Researcher: The target is the integrase catalytic domain of the insertion element IS476 uncharacterized 39.2 kDa protein from Xanthomonas euvesicatoria: ASSMPNDTWSMDFVFDALANARRIKCLTVVDDFTRESVDIAVDHGISGAYVVRLLDQAACFRGYPRAVRTDNGPEFTSRAFIAWTQQHGIEHILIEPGAPTQNAYIESFNGKFRDECLNEHWFTSLAQARDVIADWRRHYNQIRPHSSCGRIPPAQFAANY

The starting binder is a nanobody: EVQLVESGGGLVQPGGSLRLSCAASGFDFSKYNMSWVRQAPGKGLEWIGRITDKGKKIYNPSLKSLVTISRDNSKNTLYLQMNSLRAEDTATYYCATLIQRSGSSDGEIYWGQGTTVTVSS

Computed backbone of the complex, before any changes:
């Protein structure tokens, strides 16, 4: 288990659809220790190369993690993703299929994200979806208390380190 | 195999009402959000609304006063009640669900074959 901020980022995908029936794909990235939402990126498609660009953007503000935790989806086993982890000296921790306790933190986050954000809104455009999701993410990080963080928001918990 | 089968379409006069059904099989119906979508001739897809696994209903604001979505988990059936129908409501109506299984990075939208509603005097 992670014992400090920015040690391990867990990530996964969550899907929804716009009012015009086009699918949207959300990359969720969580710090395993602070439980902060590092990012939620939203687009109609997100490839392995796209994931790399998104993670570089997050790392620009936070620094690179020591490790990333993913399932074996094609985005996370792509040549681009593998090269990226090697380039930055990042340990790639692959979650074993059917081992849900290994991915419990991201699954818990994704459940809250789905229930509290995605299932509460009617999205009419990608831009609107991005705006609504960004507002929810800010609230999750900075305002909403979490029992795993001693009943304080993840950003306040992270500030203690 | 995921299957969604719509029924209840037909010809209806303006101002009339119609109830559509969607029979679901091949997945745990009670665990997934269900949606109604329509496509008028020559137009793109338009989501009507959805009902979550917990029963919360979310509607396209332009249709909110005209439609009611409900579900009966004991019958694996999704319903769409439409009232005060207008010629512009003529369309093929589909039920749909997005299924993302635990431990999978992949999510897919499954569609029924659709049922046609024609609103004409």
């Amino acid at each position: 288990a992670s014992s400090m901020p920015n040690d391990t980022w867990s990530m996964d995908f969550v899907f929804d659809a716009l009012a015009n029936a086009r699918r949207i794909k959300c990359l969720t990235v969580v710090d395993d220790f602070t439980r902060e939402s590092v990012d939620i990126a939203v687009d109609h498609g997100i490839s392995g190369a796209y994931v790399v660009r998104l993670l570089d953007q997050a790392a620009c503000f936070r620094g690179y993690p020591r490790a990333v935790r993913t399932d074996n989806g094609p985005e996370f086993t792509s040549r681009a993703f593998i090269a990226w982890t090697q380039q930055h000296g990042i340990e790639h921790i692959l979650i074993e299929p059917g081992a849900p306790t290994q991915n419990a933190y991201i699954e818990s986050f994704n459940g809250k994200f789905r229930d509290e954000c995605l299932n509460e809104h009617w999205f009419t455009s990608l831009a609107q979806a991005r705006d609504v999701i960004a507002d929810w993410r800010r609230h999750y990080n900075q305002i909403r208390p979490h029992s795993s963080c001693g009943r304080i928001p993840p950003a306040q918990f992270a500030a203690n380190y | 195999e995921v299957q969604l089968v719509e029924s209840g379409g037909g010809l209806v006069q303006p101002g009339g009402s119609l109830r559509l059904s969607c029979a679901a099989s091949g997945f745990d119906f009670s665990k997934y959000n269900m949606s109604w979508v329509r496509q008028a001739p020559g137009k793109g897809l338009e989501w009507i609304g959805r009902i979550t696994d917990k029963g919360k209903k979310i509607y396209n604001p332009s249709l909110k006063s005209l439609v009611t979505i409900s579900r009966d988990n004991s019958k694996n059936t999704l319903y769409l009640q439409m009232n005060s129908l207008r010629a512009e409501d003529t369309a093929t109506y589909y039920c749909a669900t997005l299924i993302q299984r635990s431990g999978s990075s992949d999510g897919e939208i499954y569609w029924g074959q659709g049922t046609t509603v024609t609103v004409s005097s």

Where do they meet?

Modeller: The site spans target strand residues around Phe15 and Arg23, the stretch from Arg114 to Trp122, and the region around Asp71. The binder's CDR3 lies against the strands, its CDR2 forms salt bridges with target Asp16, Asp115 and Glu120, and its framework covers target Ala21 and Trp122. Numbering is sequential along each chain, not an antibody scheme. All structures and binding effects here are computed, not measured experimentally.

Researcher: Each round mutates the incumbent, the best binder so far. What does p.Gly107Ala in CDR3 do?

Modeller: Predicted binding is essentially unchanged, so the incumbent stays. Alanine keeps the backbone hydrogen bond to target Arg23 and adds a methyl against target Phe15, but binder Ile109 leaves that arginine.

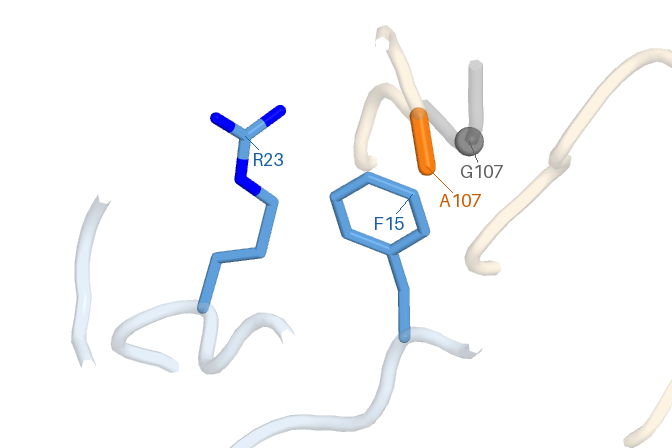
The p.Gly107Ala mutation beside target Phe15 and Arg23, with the old side chain gray, the new orange and target residues blue. Here and below, any dashes link polar atoms that lie close in one sampled model; the discussion ignores those that don't recur across predictions.

Researcher: And p.Ile58Val in CDR2?

Modeller: It is predicted to diminish binding and is dropped. Isoleucine touches target Asn119 and Trp122, while the shorter valine reaches only the tryptophan. Some framework packing also disappears, which may contribute.

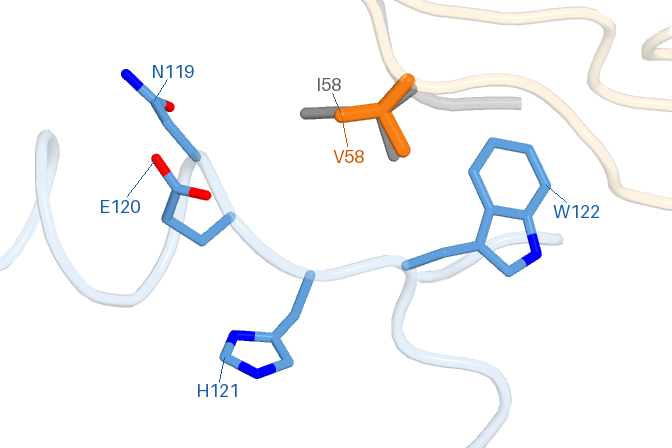
The p.Ile58Val mutation with target Asn119 through Trp122.

Researcher: What about p.Ile58Leu?

Modeller: Predicted binding holds level, and isoleucine stays. Leucine trades target Asn119 for His121 while keeping Trp122, suggesting that bulk matters more here than branching.

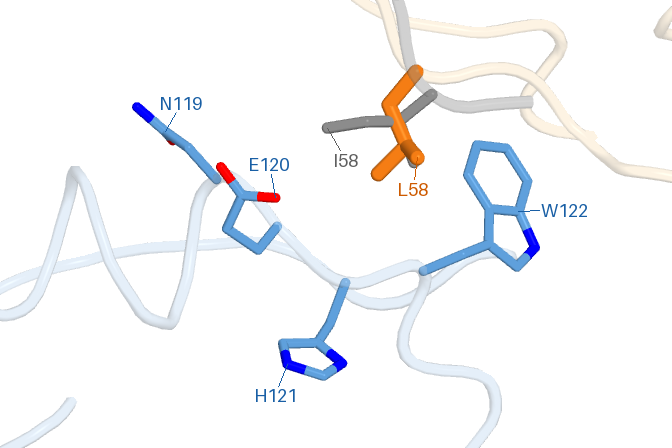
The p.Ile58Leu mutation with target Asn119 through Trp122.

Researcher: How do p.Ser104Tyr and p.Gly107Ala fare together in CDR3?

Modeller: They are predicted to diminish binding, so neither is kept. Tyrosine, like serine, only grazes target Asp71. Alanine again meets target Phe15, but binder Asn60 and Pro61 lose target Trp122.

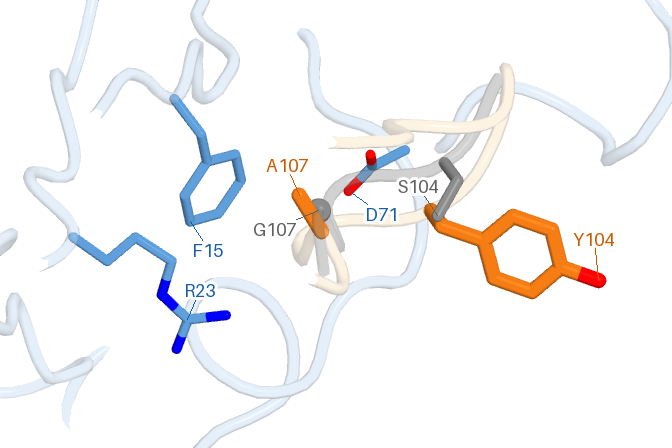
The p.Ser104Tyr and p.Gly107Ala mutations with target Phe15, Arg23 and Asp71.

Researcher: And p.Gly103Ser with p.Ser104Tyr?

Modeller: No appreciable change in binding is predicted, and the incumbent stands. Binder position 103 remains peripheral, while tyrosine now rests against target Asp71, Asn72 and Pro97. Losses may offset this, including binder Gln100's hydrogen bond to the target Phe13 backbone.

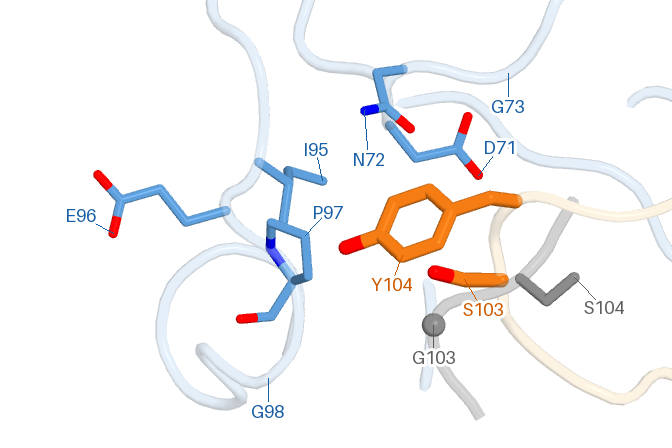
The p.Gly103Ser and p.Ser104Tyr mutations with target Asp71, Asn72 and Pro97.

Researcher: What about p.Gly103Pro with p.Gly107Ala?

Modeller: This pair is predicted to boost binding greatly and enters the incumbent. Proline, like glycine, only brushes the target, and alanine adds its contact with target Phe15. Binder Asp106 and Glu108 gain salt bridges to target Lys25 and Arg23, respectively. Since alanine alone is neutral, proline probably matters, perhaps by stiffening the loop together with it.

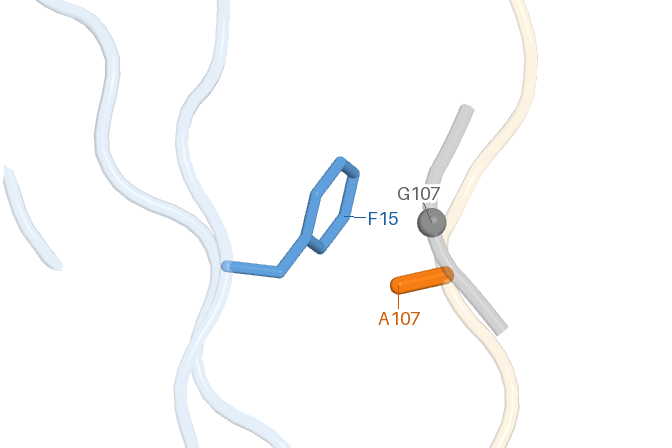
The p.Gly107Ala mutation beside target Phe15.

Researcher: What follows from p.Asp53Pro in CDR2 plus p.Ser104Tyr?

Modeller: They are predicted to diminish binding and are discarded. Tyrosine turns serine's glancing contact into packing on target Asp71 through Gly73, with a hydrogen bond to Asn72. Neither residue at binder position 53 holds the target steadily, but neighbouring Lys54 loses its salt bridge to target Asp115, so proline may distort CDR2.

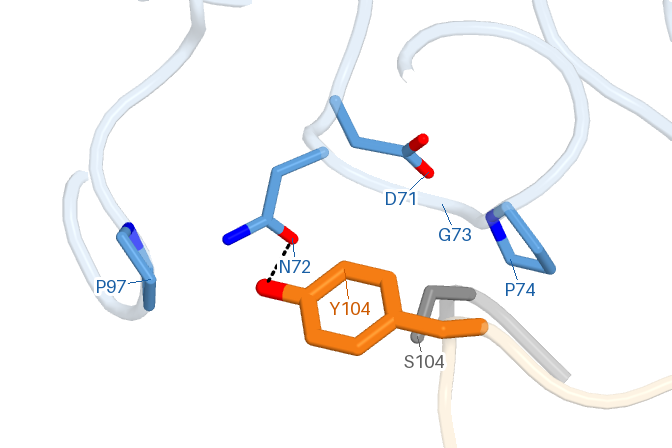
The p.Ser104Tyr mutation with target Asp71 through Pro74.

Researcher: And p.Asn33Ser in CDR1 with p.Pro103Lys?

Modeller: Predicted binding diminishes sharply, leaving the incumbent in place. Lysine forms salt bridges with target Asp12 and Asp71, which proline hardly reaches. However, serine loses asparagine's hydrogen bond to target Asn119, and binder Arg50 loses its salt bridge to target Asp16. Either mutation could be responsible.

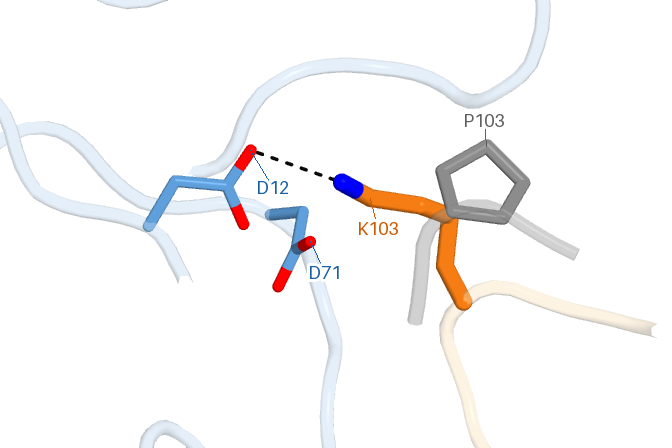
The p.Pro103Lys mutation with target Asp12 and Asp71.

Researcher: How about p.Arg50Met in CDR2 with p.Ser104Arg?

Modeller: The pair is predicted to diminish binding severely and is rejected. Methionine cannot reproduce arginine's salt bridge to target Asp16 or its hydrogen bonds to the target Leu118 and His121 backbones. That is a plausible cause, but the binder has no reliable placement, and the change at its lightly engaged position 104 may also matter.

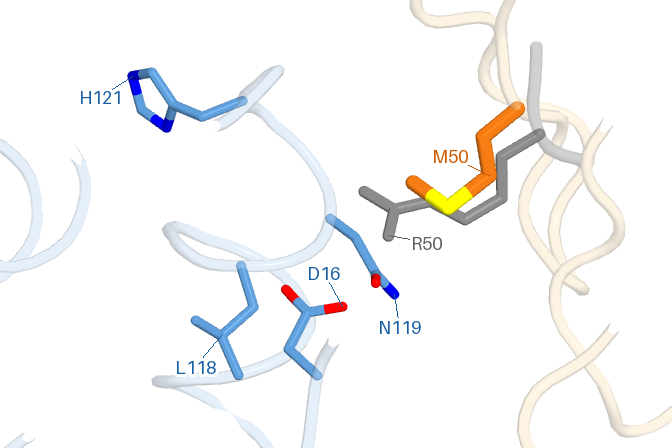
The p.Arg50Met mutation with target Asp16, Leu118 and His121.

Researcher: And p.Ser104Lys with p.Ala107Glu?

Modeller: Modelled binding diminishes steeply, and neither carries forward. The arrangement is too uncertain to read new contacts. Glutamate may fit poorly where the small, nonpolar alanine meets target Phe15, though this round does not isolate it.

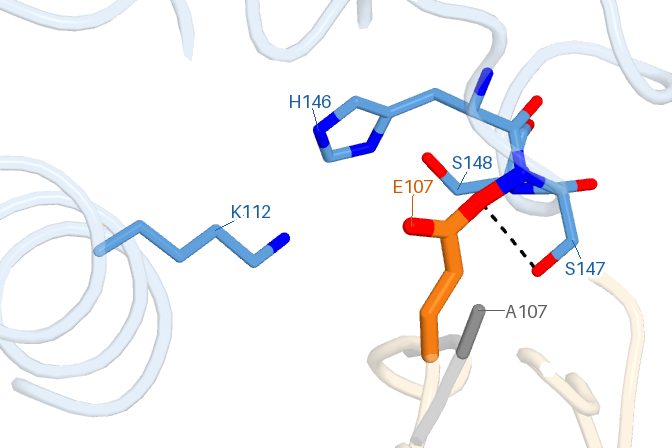
The p.Ala107Glu mutation, with the old binder overlaid on the new pose, near target Lys112 and His146 through Ser148.

Researcher: What do p.Pro103Ser and p.Ser104Tyr do?

Modeller: They are predicted to diminish binding, so the incumbent remains. Tyrosine packs more closely on target Asp71 through Gly73, while the new serine, like proline, makes little contact. Binder Arg50 loses its hydrogen bond to target Leu118. The result fits a role for proline in shaping the loop, without proving it.

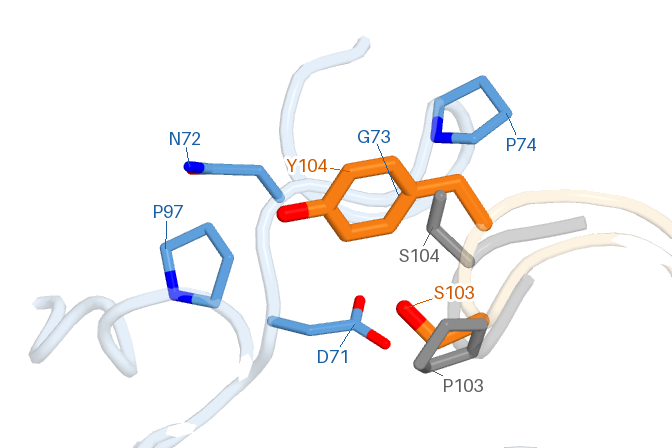
The p.Pro103Ser and p.Ser104Tyr mutations with target Asp71 through Pro74.

Researcher: And p.Ser105His in CDR3?

Modeller: It is predicted to boost binding and joins the incumbent. Serine merely skims target Phe15, whereas histidine hydrogen-bonds to target Asp12, Asp71 and Glu75 and nestles against Phe13 and Phe76. Its polar ring seems suited to this acidic and aromatic patch, outweighing the lost salt bridge from binder Asp106 to target Lys25.

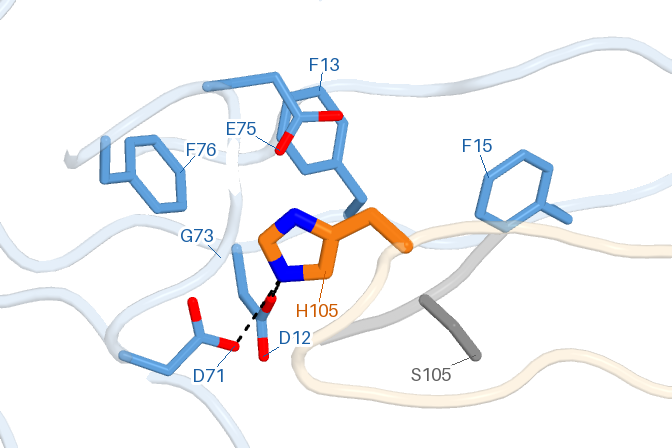
The p.Ser105His mutation with target Asp12, Phe13, Asp71, Glu75 and Phe76.

Researcher: What about p.Gln100Trp with p.Ser102Tyr, in the same loop?

Modeller: Together they are predicted to boost binding, and both are kept. Tryptophan gives up glutamine's hydrogen bond to the target Phe15 backbone but lies against both Phe15 and Arg114. Tyrosine replaces a scarcely engaged serine, covering target Asp12, Phe13 and Phe15 and hydrogen-bonding to the Phe13 backbone. Broader aromatic packing probably helps, though the credit cannot be divided.

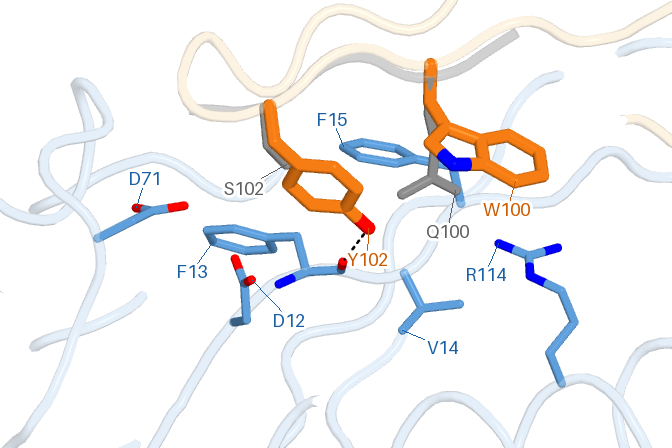
The p.Gln100Trp and p.Ser102Tyr mutations with target Asp12 through Phe15 and Arg114.

Researcher: And p.Ile58Val with p.Pro103Tyr?

Modeller: These are predicted to diminish binding greatly and are dropped. Valine keeps target Glu120 but loses Asn119. Tyrosine contacts target Pro97 and Gly98 instead of Asp71 and Asn72, where proline now sits. Binder Trp47 also leaves target Ala19 and Ala21, suggesting a wider shift.

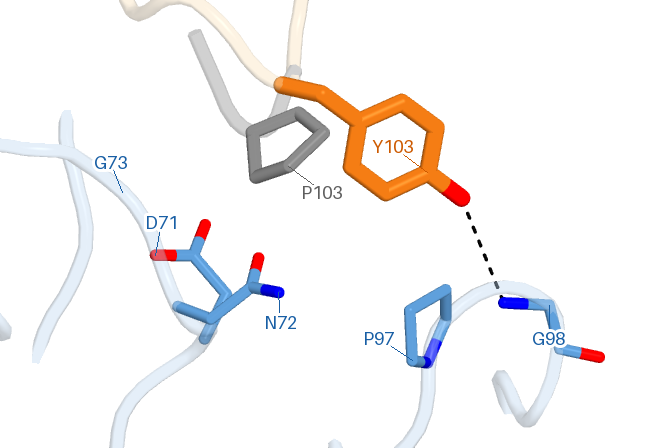
The p.Pro103Tyr mutation with target Asp71, Asn72, Pro97 and Gly98.

Researcher: How does p.Lys54Tyr in CDR2 fare?

Modeller: Expected binding diminishes, so lysine stays. It makes a salt bridge with target Asp115, which the uncharged tyrosine only grazes. Losing that charge pair is the likely cost.

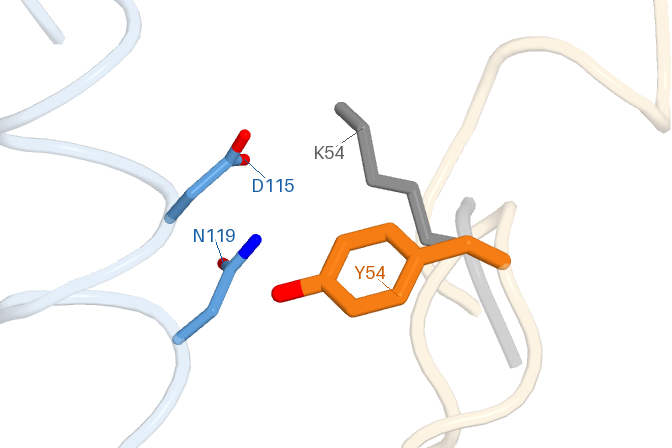
The p.Lys54Tyr mutation with target Asp115 and Asn119.

Researcher: And p.Leu98Tyr with p.Ala107Arg in CDR3?

Modeller: They are predicted to diminish binding drastically, and neither is retained. Leucine and alanine both contact target Phe15 and Arg23. Larger replacements might crowd that surface, and the added positive charge might repel Arg23, but no dependable pose emerges to confirm this.

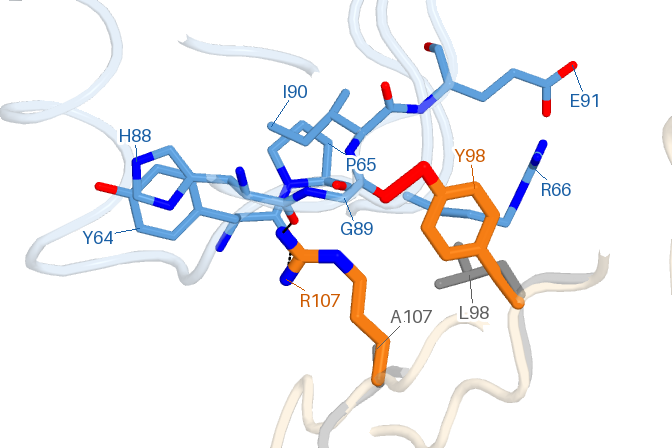
The p.Leu98Tyr and p.Ala107Arg mutations, with the old binder overlaid on the new pose, near target Tyr64 through Arg66 and His88 through Glu91.

Researcher: What does p.His105Ser do?

Modeller: The reversion is predicted to diminish binding heavily, so histidine stays. With serine, the binder cannot be placed confidently, suggesting that histidine's bonds to target Asp12, Asp71 and Glu75 anchor it.

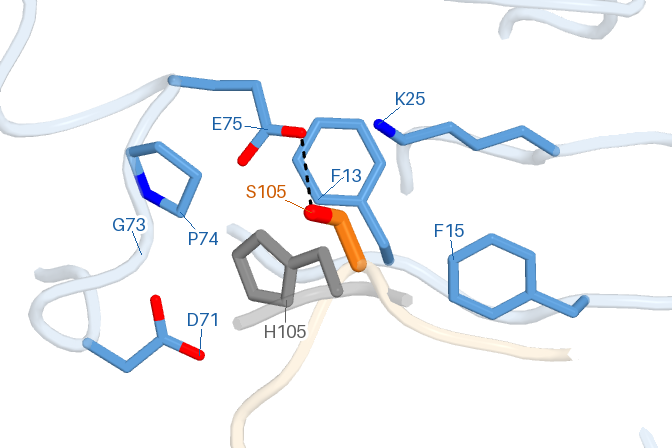
The p.His105Ser mutation with target Phe13, Asp71 and Glu75.

Researcher: Which design is best overall?

Modeller: It carries p.Gln100Trp, p.Ser102Tyr, p.Gly103Pro, p.Ser105His and p.Gly107Ala, which together are predicted to boost binding greatly over the start, with a confidently modelled interface. Its sequence is: EVQLVESGGGLVQPGGSLRLSCAASGFDFSKYNMSWVRQAPGKGLEWIGRITDKGKKIYNPSLKSLVTISRDNSKNTLYLQMNSLRAEDTATYYCATLIWRYPSHDAEIYWGQGTTVTVSS

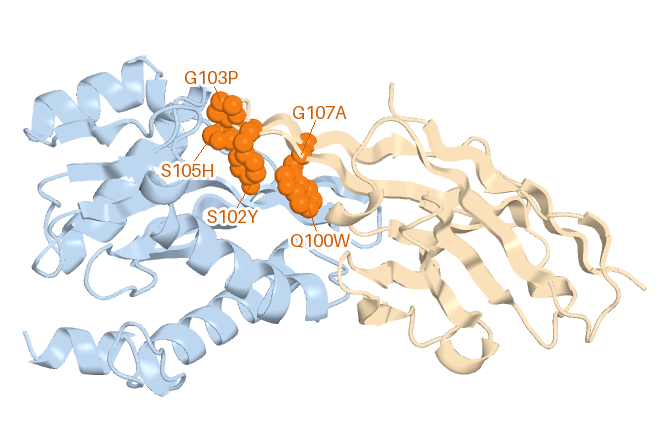
The final complex, with the target pale blue, the binder pale orange and side chains differing from the start as orange spheres.

Researcher: What does this target want from a binder?

Modeller: In the binder's CDR3, the predictions favor His105 for the acidic patch, the aromatic pair Trp100 and Tyr102 against target Phe15, and Pro103 combined with a small Ala107. They favor keeping binder Arg50 and Lys54 positive opposite target Asp16 and Asp115, with isoleucine or leucine at binder position 58. Binder Asn33, Trp47, Lys56 and Leu98 also support the interface, though none is tested alone.

They argue against shortening binder position 58, replacing Lys54 with tyrosine or returning His105 to serine. Bulky replacements at binder positions 98, 103, 104 and 107 never improve predicted binding, although all come paired with another mutation. New contacts around target Asp71 appear to be a poor trade when CDR2 or the framework loses its hold.